Mutational analysis of a nanobody directed at a Microscilla Tobe domain protein

The site on the Tobe domain protein from Microscilla posed a problem of mixed chemistry. Formed mostly of strands, it placed acidic and basic side chains among small aliphatic ones, so a binder had to cover nonpolar surface without stranding charges or backbone polar groups away from water. All structures, and all judgments of whether binding rose, fell or held, were computed rather than measured.

Target sequence: MNQLTGNITSINSQAHLSLVQVLVAQHTLQVLLIDTPQTAEYLQTGQNIELLFKETEVLLALAPLSGNISVPNQLPCTVQAIVEDTLLSKVSLDFAGYRITSVVTTPALQQMQLALGQQVVAMVKANEIMLAS

Starting nanobody (VHH): QVQLVESGGGLVQAGGSLRLSCAASGFPFSVWRMEWYRQAPGKEREGFAAISSDGHGTRYADSVKGRFTISRDNAKNTVYLQMNSLKPEDTAVYYCNVERIESIDEDVDYWGQGTQVTVSA

Here is the predicted structure of the unmutated complex.
């Protein structure tokens, strides 16, 4: 489970959904929640919050990312380590002093030809991030 | 093998300053983020400062923000912690840390021996 710490800067709600912007270091992340400020006390602008997301939900691309992609969370990272196993591979990443881990299929990772110290973009969908106080 | 060696701890009066160092070896230091942790008497070890591999990204716990500065010298494989405006509540053993993946199922925290910082009232 990946964990970042940030500050809620914006909340836009409609019905049971909230689109939340969270500042982490100098990057703004989007989080889509089935929750509202009326149903969740922690949903307040200025609230310090933890962002949690699964390692299997982190996509990797080589930097720079130039295509139009509907994933709003695009985190510039440096590759720290690569561990390959038979079916799954684990990539350790440095995002502005945070550790992020990505778990991908081994054939998919091998096709990328990653090296230690390489610049990559880590991507996570807004609905795959959870908030915890 | 990974080795981390902290130094620079000591006894200091409140309001004083100390500079800690962590010499690292046994891994590709220049591509790894590093952290400082501390453990006060009777408390759990807590992380309070982190630095990106290139030294440009830093983060701090609120309890130390504005008083402590993490930095690194990749040519010397060394992480530093400048501690200013020290308070008695900063009294702890200070550790540098790297968390590395060793296998698909195993992440390992590497620690130094720690260096004692004691801040008198």
């Amino acid at each position: 489970m990946n964990q970042l710490t940030g500050n809620i800067t914006s909340i836009n709600s409609q019905a049971h959904l909230s689109l939340v912007q969270v500042l982490v270091a100098q990057h703004t992340l989007q989080v889509l929640l089935i929750d509202t400020p009326q149903t969740a006390e922690y949903l307040q602008t200025g609230q310090n919050i933890e962002l949690l997301f699964k390692e299997t939900e982190v996509l990797l691309a080589l930097a720079p990312l130039s295509g139009n992609i509907s994933v709003p969370n695009q985190l510039p990272c440096t590759v720290q380590a690569i561990v390959e196993d038979t079916l799954l591979s684990k990539v350790s990443l440095d995002f502005a002093g945070y550790r992020i881990t990505s778990v991908v299929t081994t054939p998919a990772l091998q096709q990328m030809q990653l090296a230690l110290g390489q610049q990559v973009v880590a991507m996570v969908k807004a609905n795959e991030i959870m908030l915890a106080s | 093998q990974v080795q981390l060696v902290e130094s620079g701890g000591g006894l200091v009066q409140a309001g004083g300053s100390l500079r800690l160092s962590c010499a690292a070896s046994g891994f590709p230091f220049s591509v790894w983020r590093m952290e400082w942790y501390r453990q006060a008497p009777g408390k759990e070890r807590e992380g309070f400062a982190a630095i990106s591999s290139d030294g440009h990204g830093t983060r701090y716990a609120d309890s130390v923000k504005g008083r402590f500065t993490i930095s690194r010298d990749n040519a010397k494989n060394t992480v530093y912690l400048q501690m200013n405006s020290l308070k008695p509540e900063d009294t702890a053993v200070y550790y540098c840390n790297v968390e590395r993946i060793e296998s698909i199922d195993e992440d390992v925290d590497y620690w130094g021996q720690g260096t004692q910082v004691t801040v008198s009232a």

Residues were numbered sequentially along each chain, not by an antibody scheme. In the starting model, binder W32 and R33 of CDR1 hydrogen-bonded to target Q80, R33 also bonded to the backbone of target G97, and S53 of CDR2 bonded to target D94. In CDR3, I101 and I104 supplied nonpolar contacts, while E99 and D107 formed salt bridges. Each mutant was made from, and compared with, the best binder so far, termed the template.

1. In this model, I101A with E102Y appeared to leave the binder far worse at binding the target. Binder I101 had rested against target A81, V83, K90 and S92, whereas binder E102 only grazed V83. The mutant could not be placed reliably. Alanine may have removed useful nonpolar bulk, although its effect was not separated from that of the tyrosine.

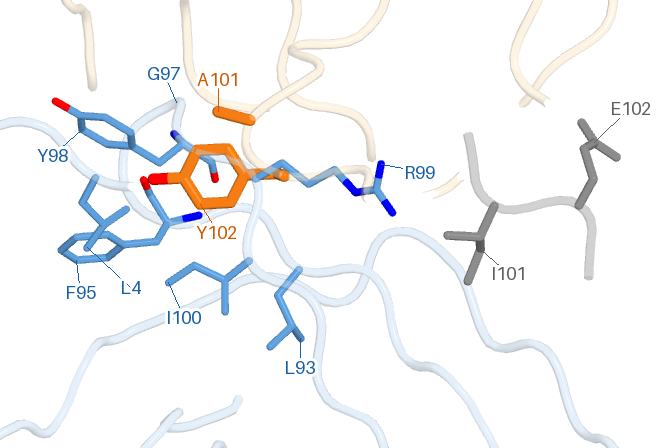
I101A and E102Y laid onto the template's pose near target F95, Y98 and R99, with old side chains gray, new ones orange and target residues blue. Dashes in these pictures mark polar contacts in a single prediction; only those that persist from model to model count as bonds in the text.

2. Introduced together, E99D and I104F were a predicted improvement for binding. The shorter acid kept the salt bridge to target R99. The phenylalanine retained the contacts with target D85, L88, S89 and K90, including a backbone hydrogen bond to K90, and also reached target V103. Binder I101 exchanged target A81 for R99. Broader nonpolar coverage may have helped, but either mutation could have contributed. This mutant became the template.

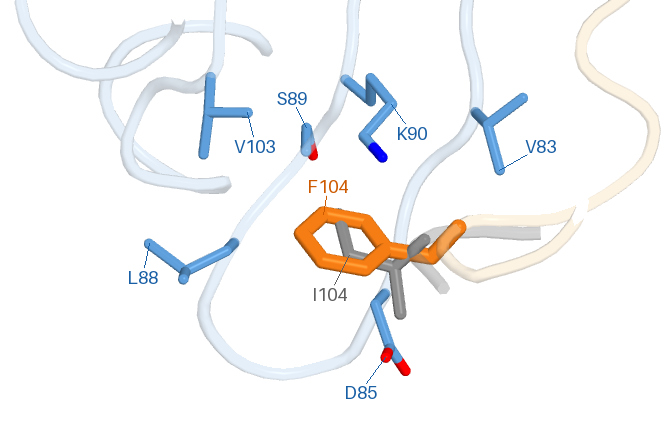
I104F among target D85, L88, S89, K90 and V103.

3. The V31F/S53N mutant was predicted to bind far less strongly than the template. Binder V31 had lain against target G117, and binder S53 had hydrogen-bonded to target D94 through both backbone and side chain. No dependable complex emerged to show which replacement was at fault.

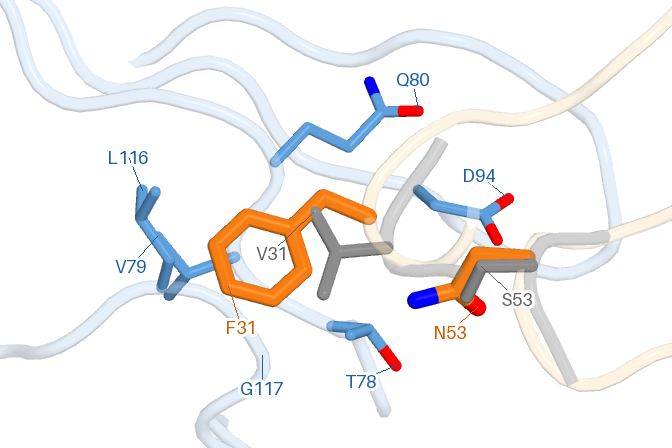
V31F and S53N on the template's pose, near target D94 and G117.

4. For the V31W/S52R mutant, modelled binding deteriorated sharply. The nanobody adopted a different pose, with the tryptophan against target M1, L52, F53, K54 and M130 instead of G117, and its backbone bonded to K54. Binder position 52 lost target A96 and found no stable partner. The original arrangement possibly could not accommodate one or both larger residues.

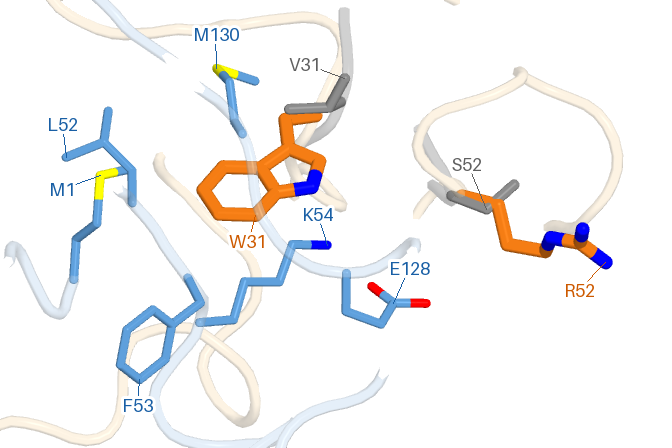
V31W and S52R, with the template laid onto the mutant's pose, near target M1, F53, K54 and M130.

5. In this model, S52Q with F104Q appeared to weaken binding greatly. Binder S52 had touched target A96, and the phenyl ring had covered the patch around target L88. The mutant's position was uncertain, but crowding at the first site or lost nonpolar contact at the second was plausible.

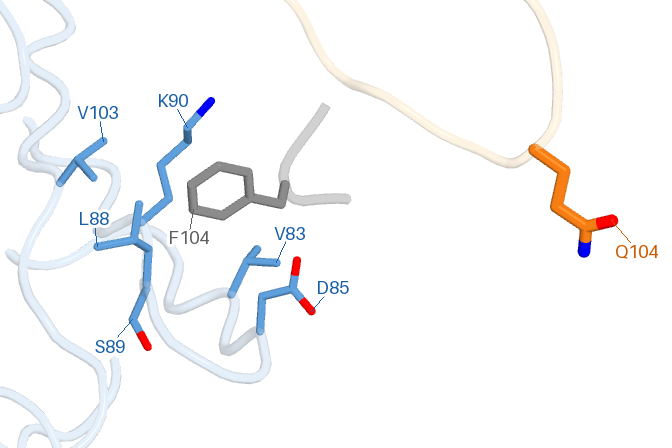
F104Q on the template's pose, near target L88, K90 and V103.

6. Introduced into the template, S53Y and D107Y were a large predicted setback. Binder Y53 gained hydrogen bonds to target T78 and Q119 but kept only its backbone bond to target D94. Binder Y107 bonded to target E55 and K90 while giving up the salt bridge to target R99, and binder I101 lost contact with K90 and R99. The new hydrogen bonds apparently did not repay these losses.

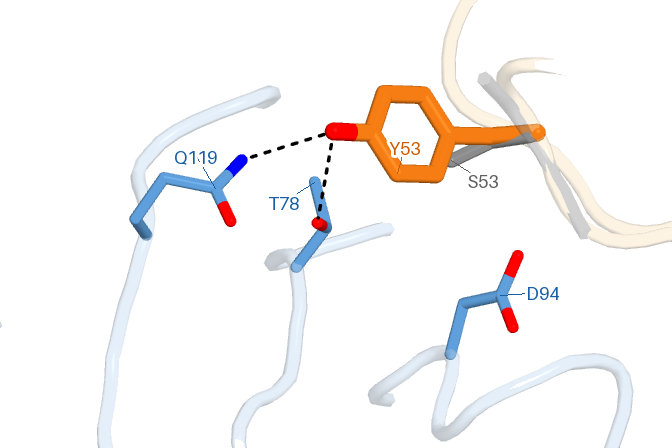
S53Y beside target T78, D94 and Q119.

7. The V31E/S53K mutant was expected to bind much more weakly than the template. Long, charged side chains replaced compact ones that had met target G117 and D94. Although lysine could in principle pair with that aspartate, no credible binding arrangement was found.

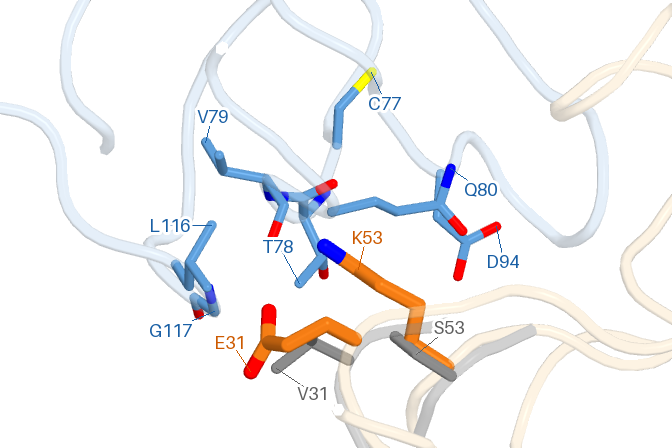
V31E and S53K on the template's pose, near target T78, D94 and G117.

8. For the V31H/R100Y mutant, computed binding fell steeply. The histidine kept contact with target G117 and added target L116, while binder position 100 had no persistent target partner before or after. These contacts did not explain the decline.

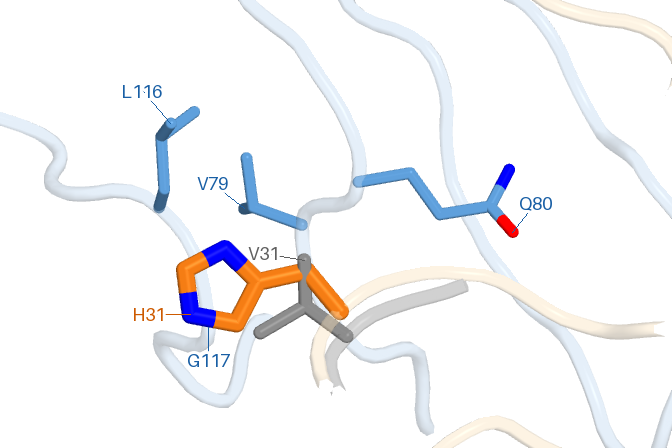
V31H beside target V79, Q80, L116 and G117.

9. In this model, A50Q with S103Y appeared to make a far poorer binder. The original residues had only brushed target G97 and V83, respectively, and the mutant had no well-defined placement. Light contact did not necessarily imply room for a much larger side chain.

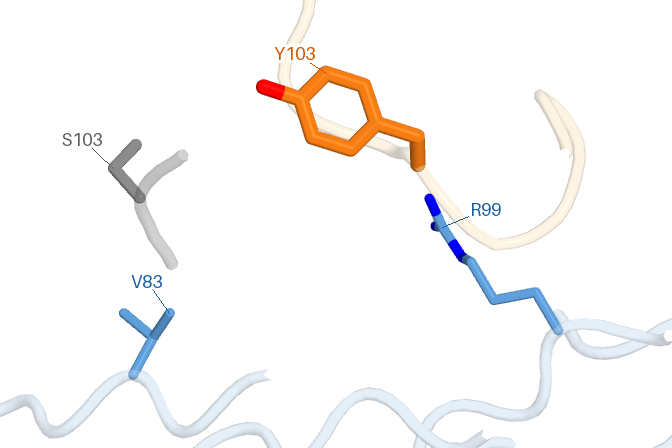
S103Y on the template's pose, near target V83 and R99.

10. Introduced together, P28W and I51H were a severe setback for predicted binding. Binder P28 and I51 had made only marginal contact with target L116 and G97, respectively. With no trustworthy structure of the mutant complex, the cause remained unresolved.

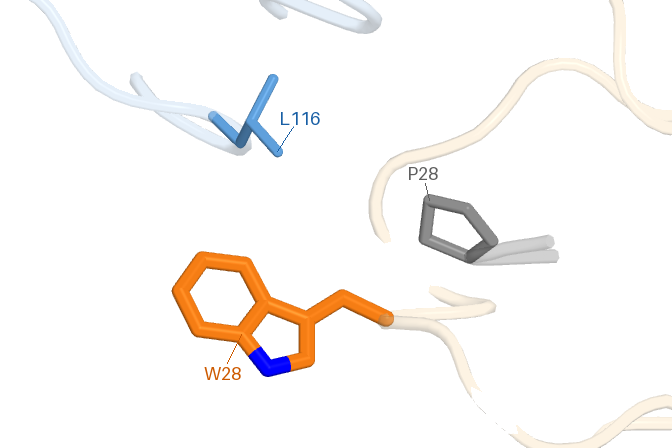
P28W beside target L116.

11. The A50V/S53H mutant was predicted to bind more strongly than the template. Valine turned a glancing contact with target G97 into close packing. Histidine preserved both hydrogen bonds to target D94, added one to target T78 and lay against both residues. Binder D99 also gained a backbone hydrogen bond to target R99. Unlike tyrosine, histidine reached T78 without sacrificing the side-chain bond to D94, which may have mattered alongside the added bulk of valine. Both mutations were carried forward.

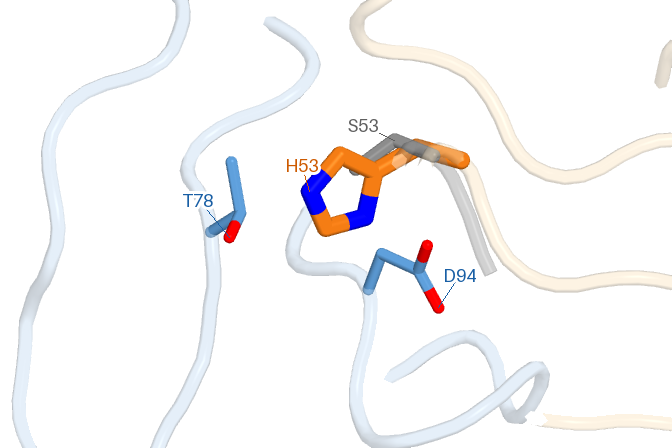
S53H beside target T78 and D94.

12. For the P28V/I101L mutant, modelled binding improved. Binder position 28 lost its faint contact with target L116. Leucine kept target V83, K90 and S92 but not R99, and the backbone bond from binder D99 disappeared. The contacts offered no clear reason for the gain. This mutant became the template.

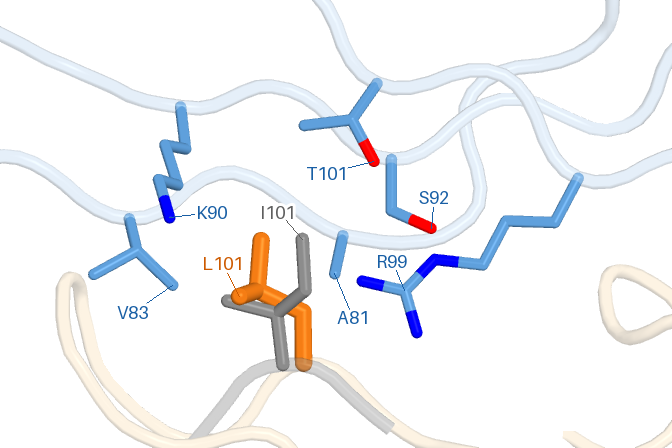
I101L among target V83, K90, S92 and R99.

13. In this model, V31N with D99Q appeared to leave binding much weaker. Asparagine only skimmed target G117 and its neighbours, and glutamine reduced the salt bridge with target R99 to a hydrogen bond. Binder W32 lost its bond to the target Q80 backbone, although binder R33 gained contact with target D94. Lost charge pairing, a loosened CDR1 or both could have been responsible.

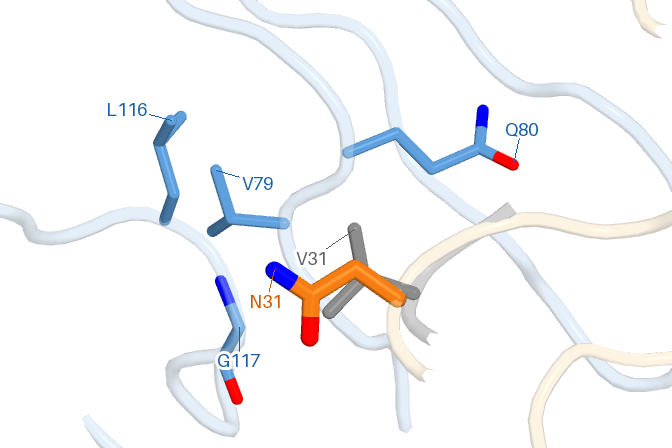
V31N beside target V79, Q80, L116 and G117.

14. Introduced into the template, S52M and F104N were a major predicted setback, and no reliable pose was obtained. Methionine enlarged the residue facing target A96, while asparagine replaced the ring over target L88 and K90 with a small amide, probably ill suited to their nonpolar portions.

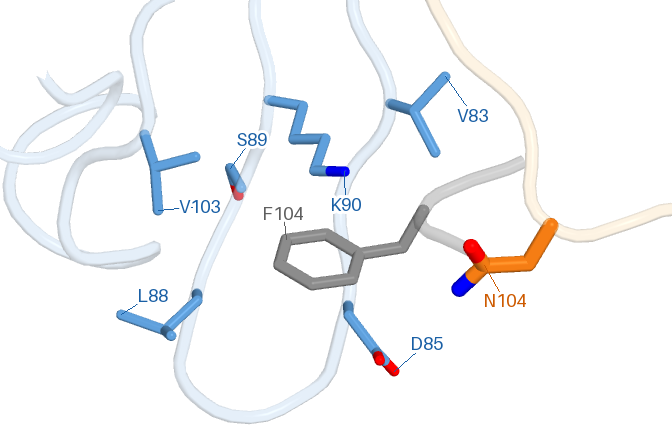
F104N on the template's pose, near target D85, L88 and K90.

15. The S52E/F104L mutant was computed to bind far less strongly than the template, and its placement was unresolved. Leucine preserved nonpolar character for the patch around target L88, but either it could not substitute for the ring, or glutamate was unwelcome beside target A96, or both.

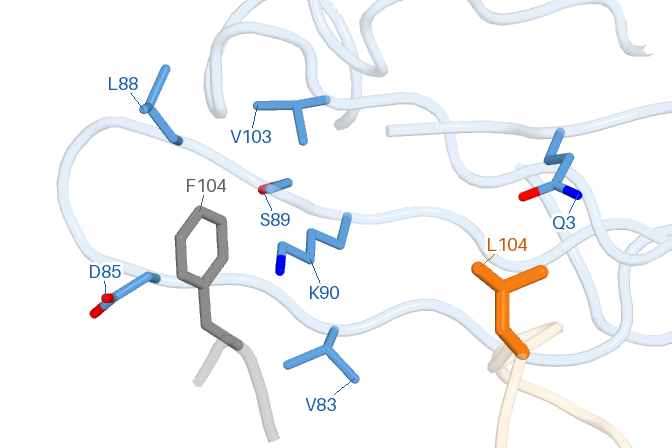
F104L on the template's pose, near target D85, L88, S89 and K90.

16. For the S52T/D99N mutant, predicted binding deteriorated markedly. Threonine still touched target A96, but asparagine offered target R99 a hydrogen bond in place of a salt bridge. Binder V31 gained target Q80, and binder F104 lost target D85. The parallel with D99Q suggested that the negative charge mattered, although threonine could also have contributed.

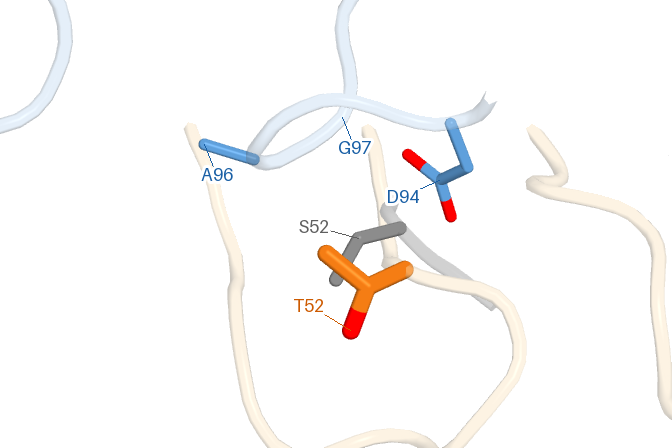
S52T beside target D94, A96 and G97.

17. In this model, H53K with F104L appeared to impair binding severely. The mutations removed the imidazole that linked target T78 and D94 and the phenyl ring over target L88. No convincing complex remained from which to apportion the loss.

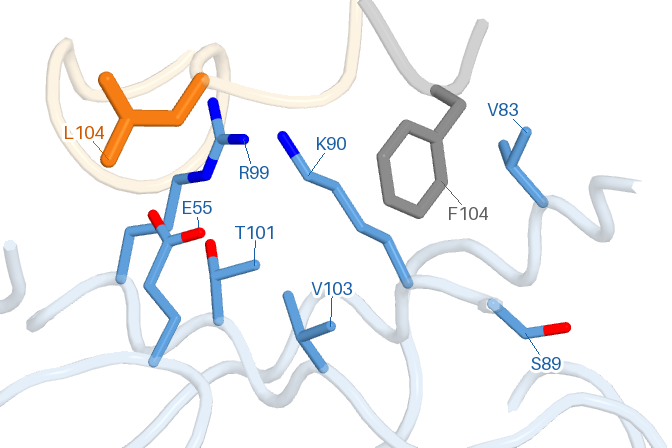
F104L on the template's pose, near target V83, S89, K90 and V103.

The best design was mutant 12, which carried P28V, A50V, S53H, E99D, I101L and I104F. It was predicted to bind far better than the starting nanobody, and its interface was modelled with confidence.

Final sequence: QVQLVESGGGLVQAGGSLRLSCAASGFVFSVWRMEWYRQAPGKEREGFAVISHDGHGTRYADSVKGRFTISRDNAKNTVYLQMNSLKPEDTAVYYCNVDRLESFDEDVDYWGQGTQVTVSA

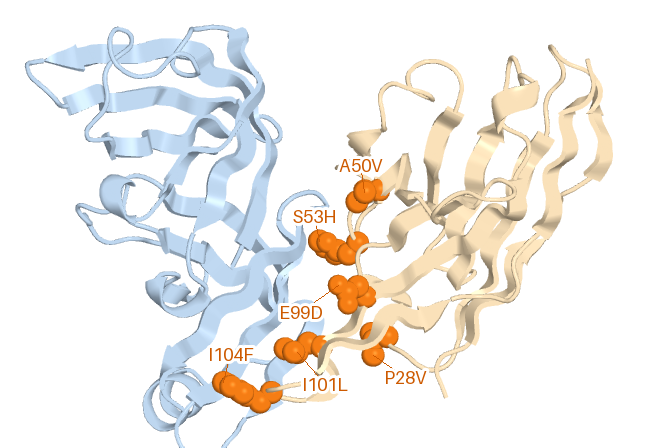
The final complex, with the target pale blue, the binder pale orange and side chains differing from the start as orange spheres.

Overall, the predictions favored a CDR3 combining acids at binder positions 99 and 107, paired with target R99, with leucine at 101 over target V83, K90 and S92 and phenylalanine at 104 over target D85 and L88 to K90. In CDR2 they favored valine at 50 and serine at 52 against target G97 and A96, and histidine at 53 bonding to both target T78 and D94. Binder W32, R33 and R59, never varied, supplied hydrogen bonds to target Q80 or G97. The predictions disfavored every mutant that neutralized either acid, enlarged binder S52, or replaced binder V31 or F104, sometimes despite new contacts. Because mutations were always made in pairs, these preferences for individual positions remained inferences.